Target, the bacterial transcription elongation factor GreA: MAVHNSKILLTKEGVAKLAKELKKREGEIRTKLQETLNQMRSQGDLRENDGYSIAIEDFQNNEEKISEIKDKLEKAEVVVKRKSTKVEVGSKVTIECEGGQLKTFDIVGDSEANPLESKVSYKSPIGGSLLEKKKGNKVTIETPSGKMTCKIVEIQ

Starting binder, a 75-residue minibinder: SSYREILKDLLQQVQEMLREATRRFRQKIRKLRRKRGQMSRKKFRRKARRRRREFRAEEAELEYQMREFRRQIAA

The two are predicted to dock like this:
């Protein structure tokens, strides 16, 4: 489904990663794909089942990915990490739940999410319940077993 | 424990990410099938294989995360 013209929140690191990929795809990757196209064209067989058809598809796929990255960067609202009293995209948040155990999460954009590395999207249940909260606030997180109440003990 | 419940929630989030990835893959294949008459059978198979390869890469990463969460929950 196409993303409507709404802002997408990304960390500074997330934007840098997209920009690096864009530079690579517009530079060395595009150049290599153009060279492959020229090579196949000079060999002169344009039938659908030959290397020329594949080379065209690879070039077009790269151009499509370039367009997708540019669209994301255009819609991106970059959150610059700063010292803050409330949870924002880019915050590192430590919560304490029943039992006194602590867990720390990085609040990130959707495309940056990696739950195993404790990077949760601001749109996820955990990330969303933490967003805009302050140290000492109690938050309710929906788990598979129901709702869990935790307290924010640190925001970095 | 609350720590174990957090791990179960993260596991469920990865499972949902996998379901969403599967849904997106199936949609891409349906769109490709609607265009089958506009391309050779070989070209259709190549395009389908590309979409499947991309999905399998995402699937493998998410399945790895699920295995890791299950290991941590069992400990």
């Amino acid at each position: 489904m196409a993303v409507h013209n709404s802002k997408i929140l990304l960390t500074k690191e997330g934007v840098a990663k997209l920009a690096k990929e864009l530079k690579k795809r517009e530079g060395e990757i595009r150049t290599k794909l153009q060279e492959t196209l020229n090579q196949m064209r000079s060999q002169g067989d344009l039938r659908e089942n030959d290397g020329y058809s594949i080379a065209i598809e690879d070039f077009q796929n790269n151009e499509e990915k370039i367009s997708e990255i540019k669209d994301k960067l255009e819609k991106a609202e970059v959150v610059v990490k700063r010292k803050s009293t409330k949870v924002e995209v880019g915050s590192k948040v430590t919560i304490e739940c029943e039992g006194g155990q602590l867990k720390t999460f990085d609040i990130v954009g959707d495309s940056e999410a990696n739950p195993l590395e404790s990077k949760v999207s601001y749109k996820s249940p955990i990330g969303g319940s933490l967003l805009e909260k302050k140290k000492g606030n109690k938050v309710t997180i929906e788990t598979p077993s129901g709702k869990m109440t935790c307290k924010i003990v640190e925001i970095q | 424990s609350s720590y174990r419940e957090i791990l179960k929630d993260l596991l469920q989030q990865v499972q949902e990410m996998l379901r969403e990835a599967t849904r997106r893959f199936r949609q891409k294949i349906r769109k490709l099938r609607r265009k089958r008459g506009q391309m050779s059978r070989k070209k259709f198979r190549r395009k389908a294989r590309r979409r499947r390869r991309e999905f399998r890469a995402e699937e493998a990463e998410l399945e790895y995360q699920m295995r890791e969460f299950r290991r941590q929950i069992a400990a």

The binder's first helix lies across a largely nonpolar target surface that includes Phe105, Pro115, Ile126 and Met148. Its second helix meets the target's Asn114–Leu116 loop and an acid-rich helical stretch from Asp50 to Lys65.

All structures and outcomes here are computed, not measured, with each effect judged by comparing predicted interfaces. Each candidate makes substitutions in the template, the best binder so far.

## Candidate 1: position 65

Problem: Binder Gln65, on the second helix, hydrogen-bonds to target Asn114 and the Leu116 backbone, and packs against Leu116. Is glutamine 65 to phenylalanine an upgrade?

Solution: No, a predicted downgrade, so the template stays. The model cannot place this variant with confidence. Phenylalanine is bulkier and cannot make the amide's hydrogen bonds, and either could be responsible.

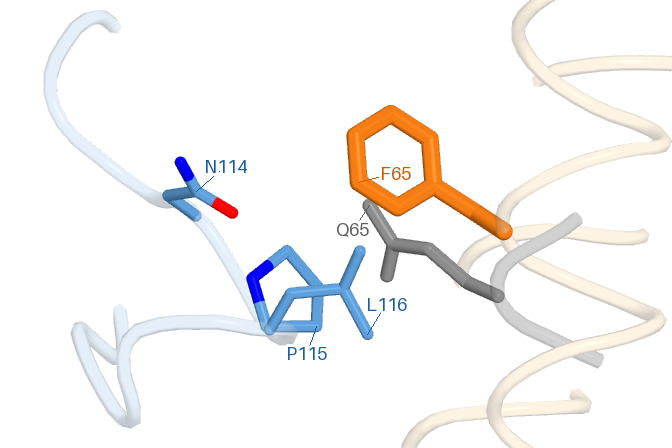
Glutamine 65 to phenylalanine beside target Asn114, Pro115 and Leu116, with the old side chain gray, the new one orange and target residues blue. Dashes in these pictures mark polar contacts in a single prediction; only those that persist from model to model count as bonds in the text.

## Candidate 2: position 10

Problem: Binder Leu10, on the first helix, packs against target Phe105, Pro115 and Ile126. What would you expect from leucine 10 to glutamine?

Solution: Expect stronger binding, probably; this becomes the template. Gln10 keeps only the Pro115 contact, while binder Arg46 gains packing against target Glu57. These contacts do not readily explain the gain.

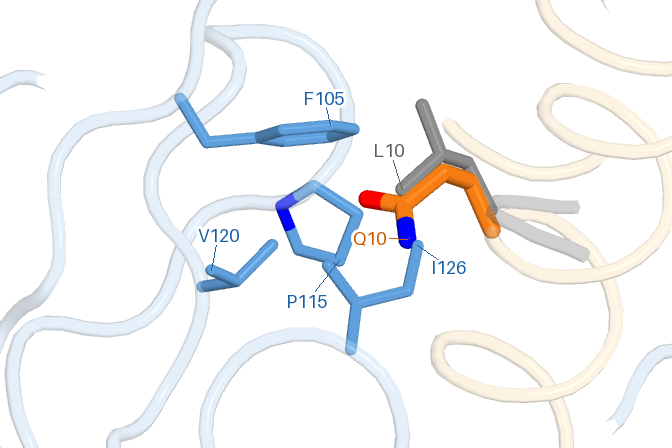
Leucine 10 to glutamine, with target Phe105, Pro115 and Ile126.

## Candidate 3: position 69

Problem: Binder Phe69, late in the second helix, rests on target Pro115 and Leu116. Does the phenylalanine 69 to leucine variant hold the target more tightly?

Solution: Seemingly not; its predicted grip loosens, and the template stays. Leu69 reaches only Leu116. Binder Gln65 also loses its bond to target Asn114, and binder Tyr3 its packing on target Gln101. The broad ring probably covers this loop better than leucine can.

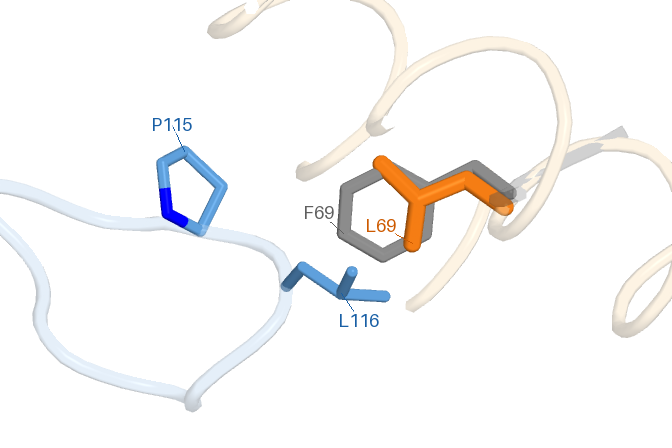
Phenylalanine 69 to leucine, with target Pro115 and Leu116.

## Candidate 4: position 9

Problem: Binder Asp9, on the first helix, lies against target Ile126. How does aspartate 9 to alanine look for binding?

Solution: Promising: predicted binding improves, and this becomes the template. Ala9 touches target Thr143. Binder Gln10 trades packing on target Pro115 for a hydrogen bond to its backbone, binder Gln13 now packs on that proline, and binder Ile6 leaves target Phe105. Removing a charge from a greasy surface likely helps, and alanine also suits a helix.

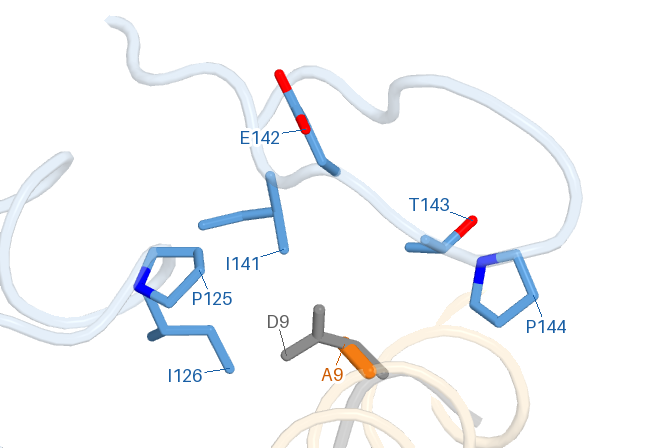
Aspartate 9 to alanine, with target Ile126, Ile141 and Thr143.

## Candidate 5: position 51

Problem: Binder Arg51, on the second helix, forms a salt bridge with target Glu64. Is complex formation favoured or disfavoured by arginine 51 to histidine?

Solution: Neither, by prediction, so the template stays. The shorter, mostly neutral histidine makes no lasting contact, suggesting that this bridge contributes little.

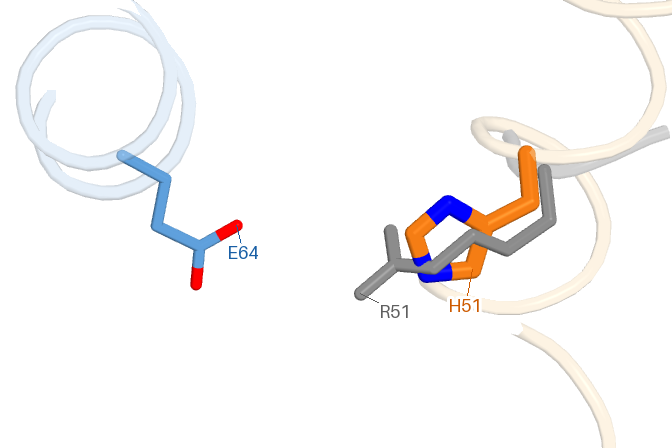
Arginine 51 to histidine, with target Glu64.

## Candidate 6: positions 6 and 8

Problem: In the binder's first helix, Ile6 packs on target Lys103 and Met148, and Lys8 on target Pro144. Would a variant with isoleucine 6 to valine and lysine 8 to glutamate beat the template?

Solution: Probably not; it is predicted to fall short and is dropped. Val6 touches target Phe105 and Met148, while Glu8 keeps Pro144 and hydrogen-bonds to target Ser145. Binder Glu5 loses its bonds to target Thr143 and Ser145, and binder Glu54 its bridge to target Lys65. Glu8 may disturb the like-charged Glu5, but the two substitutions' effects cannot be separated.

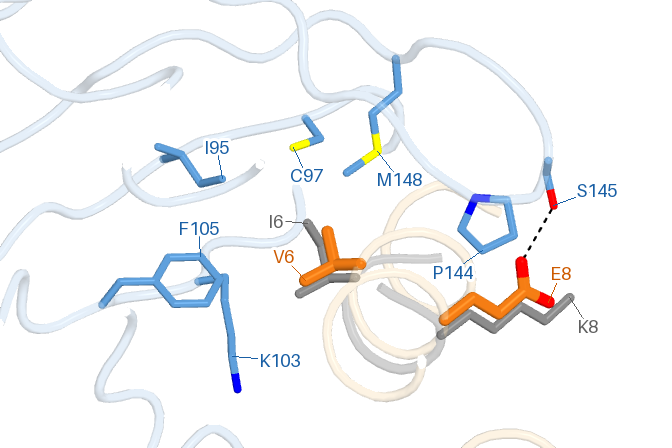
Isoleucine 6 to valine and lysine 8 to glutamate, with target Lys103, Phe105, Pro144, Ser145 and Met148.

## Candidate 7: positions 3 and 6

Problem: Near the binder's N-terminus, Tyr3 packs on target Gln101, and Ile6 on target Lys103 and Met148. Is tyrosine 3 to leucine with isoleucine 6 to leucine an upgrade?

Solution: No, more of a predicted sidegrade, so the template stays. Leu3 hydrogen-bonds to Gln101 through its backbone, and Leu6 adds target Ile95, while binder Gln13 leaves target Pro115. Small gains and losses may cancel.

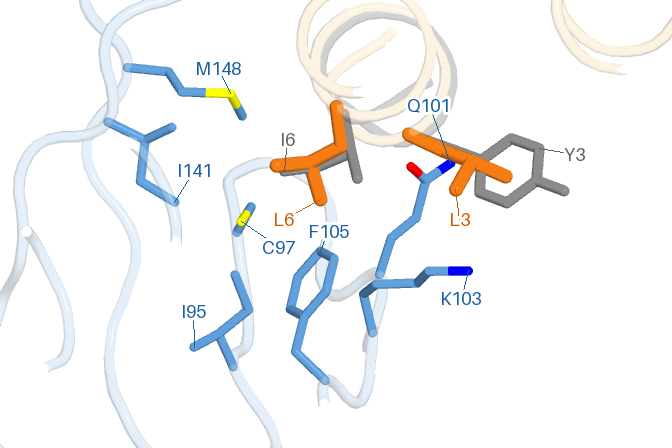
Tyrosine 3 to leucine and isoleucine 6 to leucine, with target Ile95, Gln101, Lys103 and Met148.

## Candidate 8: position 50

Problem: Binder Arg50, on the second helix, pairs with target Asp58 and packs on target Asn61. What would you expect from arginine 50 to glutamine?

Solution: Expect roughly unchanged binding; the template stays. Gln50 keeps the packing but loses the salt bridge, which may be worth little if water competes for both charges.

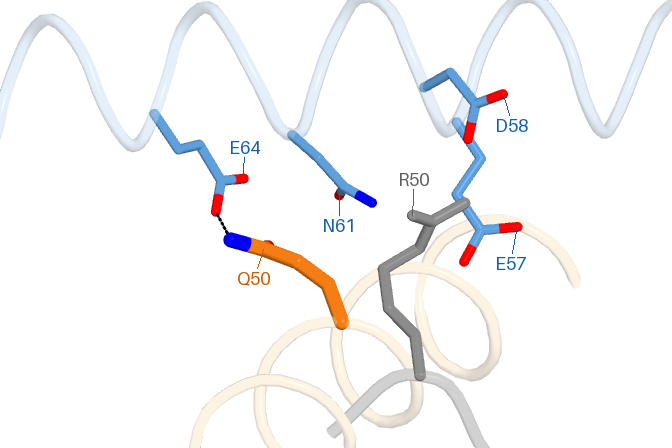
Arginine 50 to glutamine, with target Asp58 and Asn61.

## Candidate 9: position 43

Problem: Binder Lys43, early in the second helix, only grazes target Glu57. Does the lysine 43 to isoleucine variant hold on more tightly?

Solution: Seemingly not; its modelled grip stays similar, and the template remains. Ile43 finds no consistent partner, so the position probably lies too far out to matter.

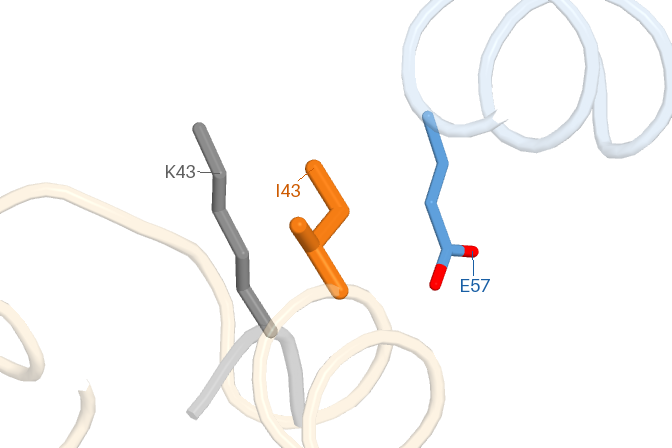
Lysine 43 to isoleucine, with target Glu57.

## Candidate 10: positions 5 and 6

Problem: Binder Glu5 hydrogen-bonds to target Thr143 and Ser145 and packs on target Met148; binder Ile6 touches target Lys103 and Met148. How does glutamate 5 to methionine with isoleucine 6 to leucine look for binding?

Solution: Unremarkable, with predicted binding about unchanged, so the template stays. Met5 packs on target Ser145, Gly146 and Met148, Leu6 adds target Ile95, and binder Ala9 touches target Ile126. The extra packing may offset the lost hydrogen bonds.

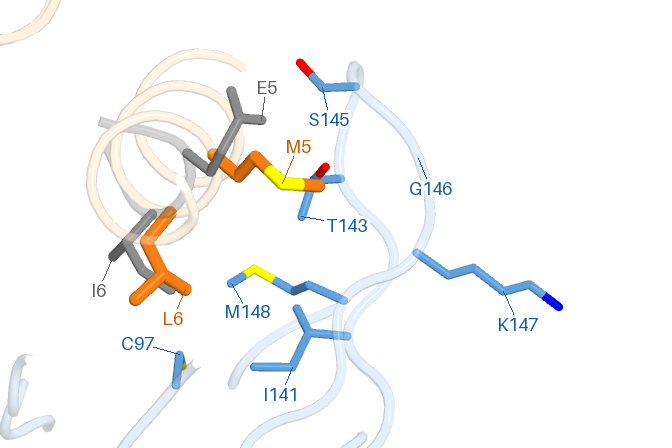
Glutamate 5 to methionine and isoleucine 6 to leucine, with target Thr143, Ser145, Gly146 and Met148.

## Candidate 11: positions 10 and 13

Problem: In the binder's first helix, Gln10 hydrogen-bonds to the backbone of target Pro115, and Gln13 packs on the same proline. Is complex formation favoured or disfavoured by glutamine 10 to leucine with glutamine 13 to leucine?

Solution: Favoured, by prediction, and this becomes the template. Leu10 packs on target Phe105, and Leu13 spans target Pro115, Val120 and Ser124, although binder Ile6 loses target Met148. Covering more nonpolar surface is the likely benefit, but this pair alone cannot show which leucine matters.

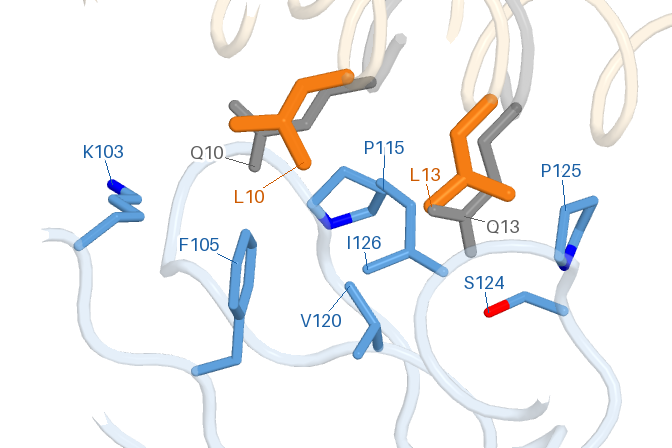
Glutamines 10 and 13 to leucine, with target Phe105, Pro115, Val120 and Ser124.

## Candidate 12: position 10

Problem: Binder Leu10 now rests on target Phe105. With binder Leu13 in place, would leucine 10 to glutamine beat the template?

Solution: Probably not; they are predicted to be about even, and Leu10 stays. Gln10 touches Phe105 and hydrogen-bonds to the target's Pro115 backbone. Binder Leu13 adds target Pro125 and Ile126, and binder Met17 adds target Ala113. Since either residue serves at position 10, the previous gain probably comes from Leu13.

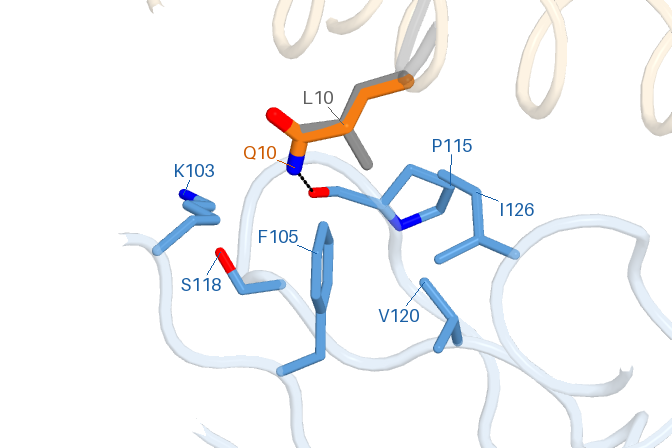
Leucine 10 to glutamine, with target Phe105, Pro115 and Ile126.

## Candidate 13: position 47

Problem: Binder Lys47, on the second helix, just brushes target Glu57 and Gln60. Is lysine 47 to leucine an upgrade?

Solution: No, a sidegrade in the model, so the template stays. Leu47 hardly reaches Glu57, and binder Ala9 picks up target Thr143. The lysine apparently has little to lose here.

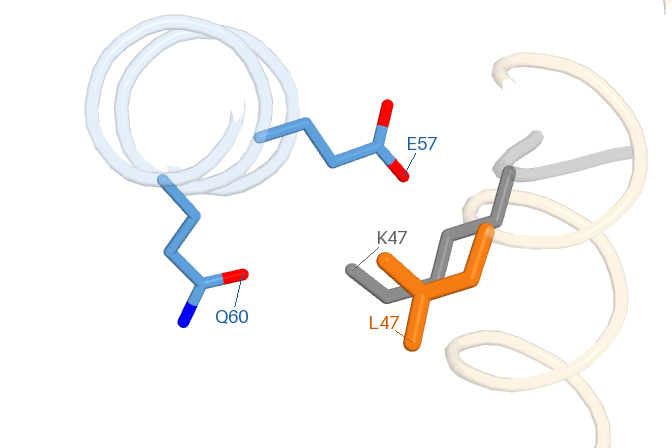
Lysine 47 to leucine, with target Glu57 and Gln60.

## Candidate 14: position 46

Problem: Binder Arg46, on the second helix, packs on target Ile54 and Glu57 and forms a salt bridge with the latter. What would you expect from arginine 46 to serine?

Solution: Expect much the same binding; the template stays. Ser46 touches only Glu57. Binder Lys47 gains a bridge to target Glu64, while binder Glu54 loses its bridge to target Lys65. Charge pairs along this helix seem to rearrange at little cost.

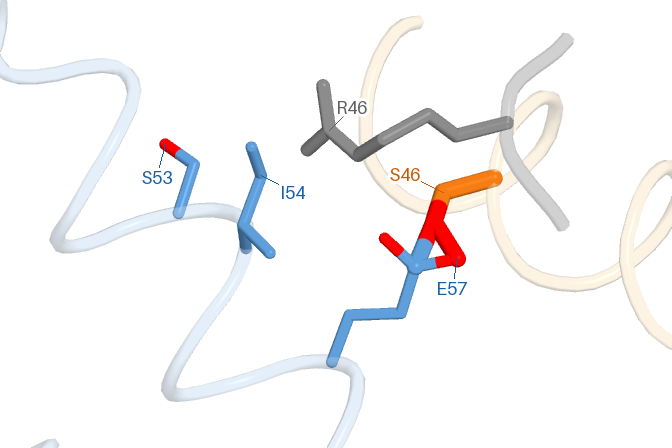
Arginine 46 to serine, with target Ile54 and Glu57.

## Candidate 15: position 46

Problem: Binder Arg46 still lies on target Ile54 and pairs with target Glu57. Does the arginine 46 to tyrosine variant hold on more tightly?

Solution: Seemingly not; its predicted grip is similar, and arginine stays. Tyr46 packs on both residues and hydrogen-bonds to target Asp58, while binder Ala9 touches target Thr143. With serine also tolerated, neither size nor charge appears decisive here.

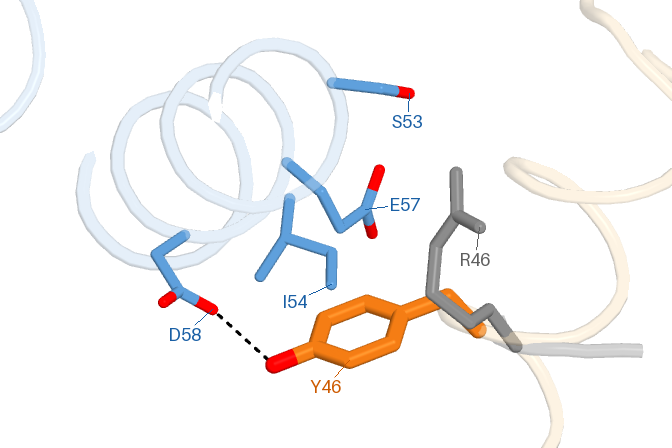
Arginine 46 to tyrosine, with target Ile54, Glu57 and Asp58.

## Candidate 16: position 65

Problem: Binder Gln65 packs on target Leu116 and hydrogen-bonds to its backbone and to target Asn114. How does glutamine 65 to asparagine look for binding?

Solution: Poor; predicted binding deteriorates, and glutamine stays. Asn65 still touches Leu116 but makes neither hydrogen bond. Its amide, one carbon shorter, probably cannot reach. Together with the phenylalanine result, this suggests the position needs both polar chemistry and the right length.

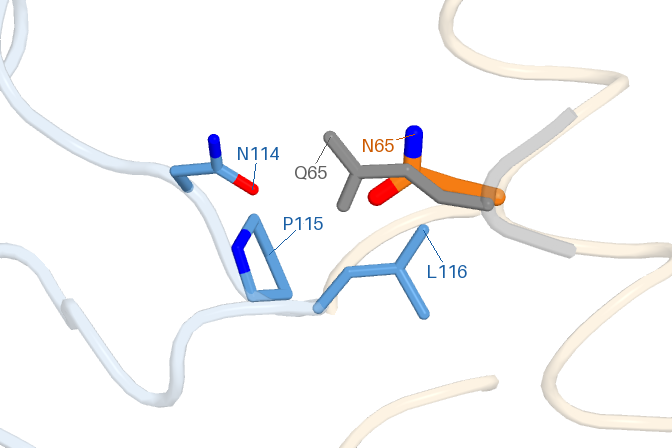
Glutamine 65 to asparagine, with target Asn114, Pro115 and Leu116.

## Candidate 17: position 54

Problem: Binder Glu54, on the second helix, forms a salt bridge with target Lys65. Is complex formation favoured or disfavoured by glutamate 54 to aspartate?

Solution: Neither, as computed, so the template stays. Asp54 keeps the bridge, and binder Ala9 touches target Thr143. The flexible lysine can presumably accommodate a shorter partner.

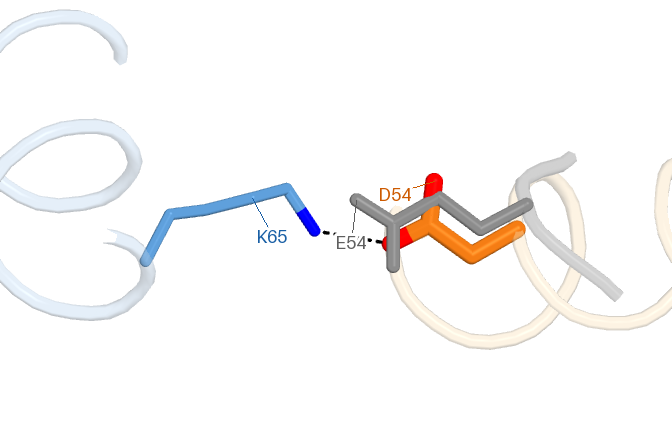
Glutamate 54 to aspartate, with target Lys65.

## Candidate 18: position 47

Problem: Binder Lys47 makes only faint contact with target Glu57 and Gln60. Would lysine 47 to arginine beat the template?

Solution: Probably not; the model has them about even, and lysine stays. Arg47 packs on Glu57 and forms a salt bridge with it, yet adding a charge pair here seems to matter as little as removing the charge.

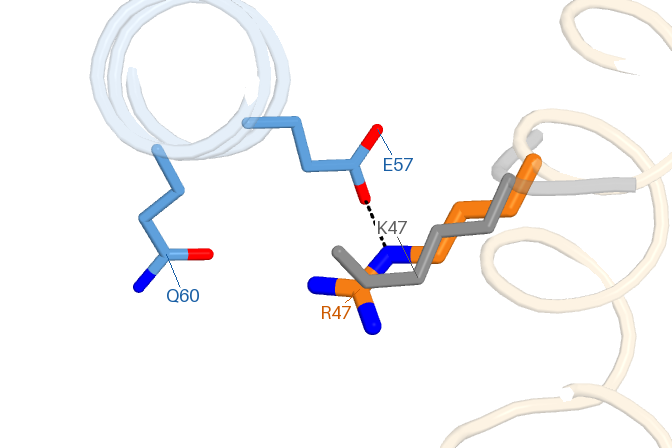
Lysine 47 to arginine, with target Glu57 and Gln60.

## Candidate 19: position 13

Problem: Binder Leu13 covers target Pro115, Val120 and Ser124. Is leucine 13 to tyrosine an upgrade?

Solution: No, a predicted sidegrade, so leucine stays. Tyr13 keeps those contacts and hydrogen-bonds to the target's Ser121 backbone. Binder Ala9 gains target Thr143, and binder Leu10 gains target Ile126. Covering the patch probably matters more than which large side chain does it.

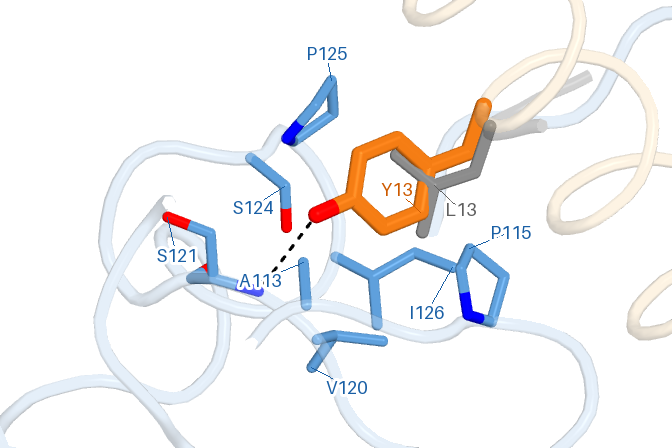
Leucine 13 to tyrosine, with target Pro115, Val120, Ser121 and Ser124.

## The best design and what GreA wants

Candidate 11 is the best overall, with a confidently modelled interface and far better predicted binding than the start. It carries aspartate 9 to alanine and glutamine 13 to leucine, with position 10 back at its original leucine.

Final binder: SSYREILKALLQLVQEMLREATRRFRQKIRKLRRKRGQMSRKKFRRKARRRRREFRAEEAELEYQMREFRRQIAA

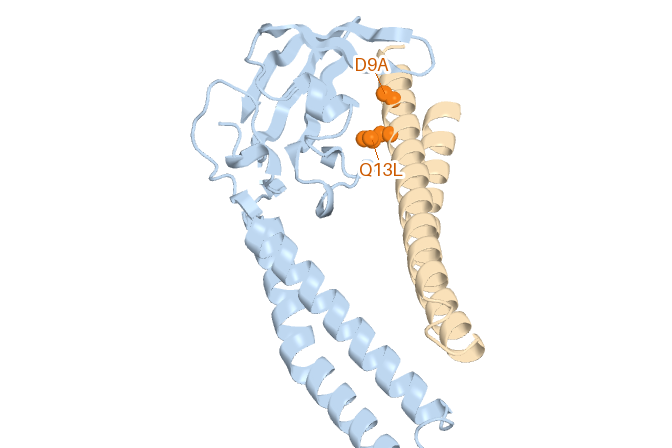
The final complex, with the target pale blue, the binder pale orange and side chains that differ from the start as orange spheres.

The predictions favour a binder that grips the target's Asn114–Leu116 loop with both helices. On the binder's second helix, they favour glutamine at 65 to hydrogen-bond with the loop and phenylalanine at 69 to cover it. On the first, they favour small, uncharged alanine at 9 and leucine or tyrosine at 13, against target Pro115 and Val120. With Leu13 present, position 10 accepts leucine or glutamine.

Binder positions 43, 46, 47, 50, 51 and 54, facing the target's acid-rich helix, tolerate every single substitution tried, and gaining or losing one salt bridge there barely changes predicted binding. The predictions advise against aspartate at binder position 9, asparagine or phenylalanine at 65, leucine at 69, and the combination of valine at 6 with glutamate at 8.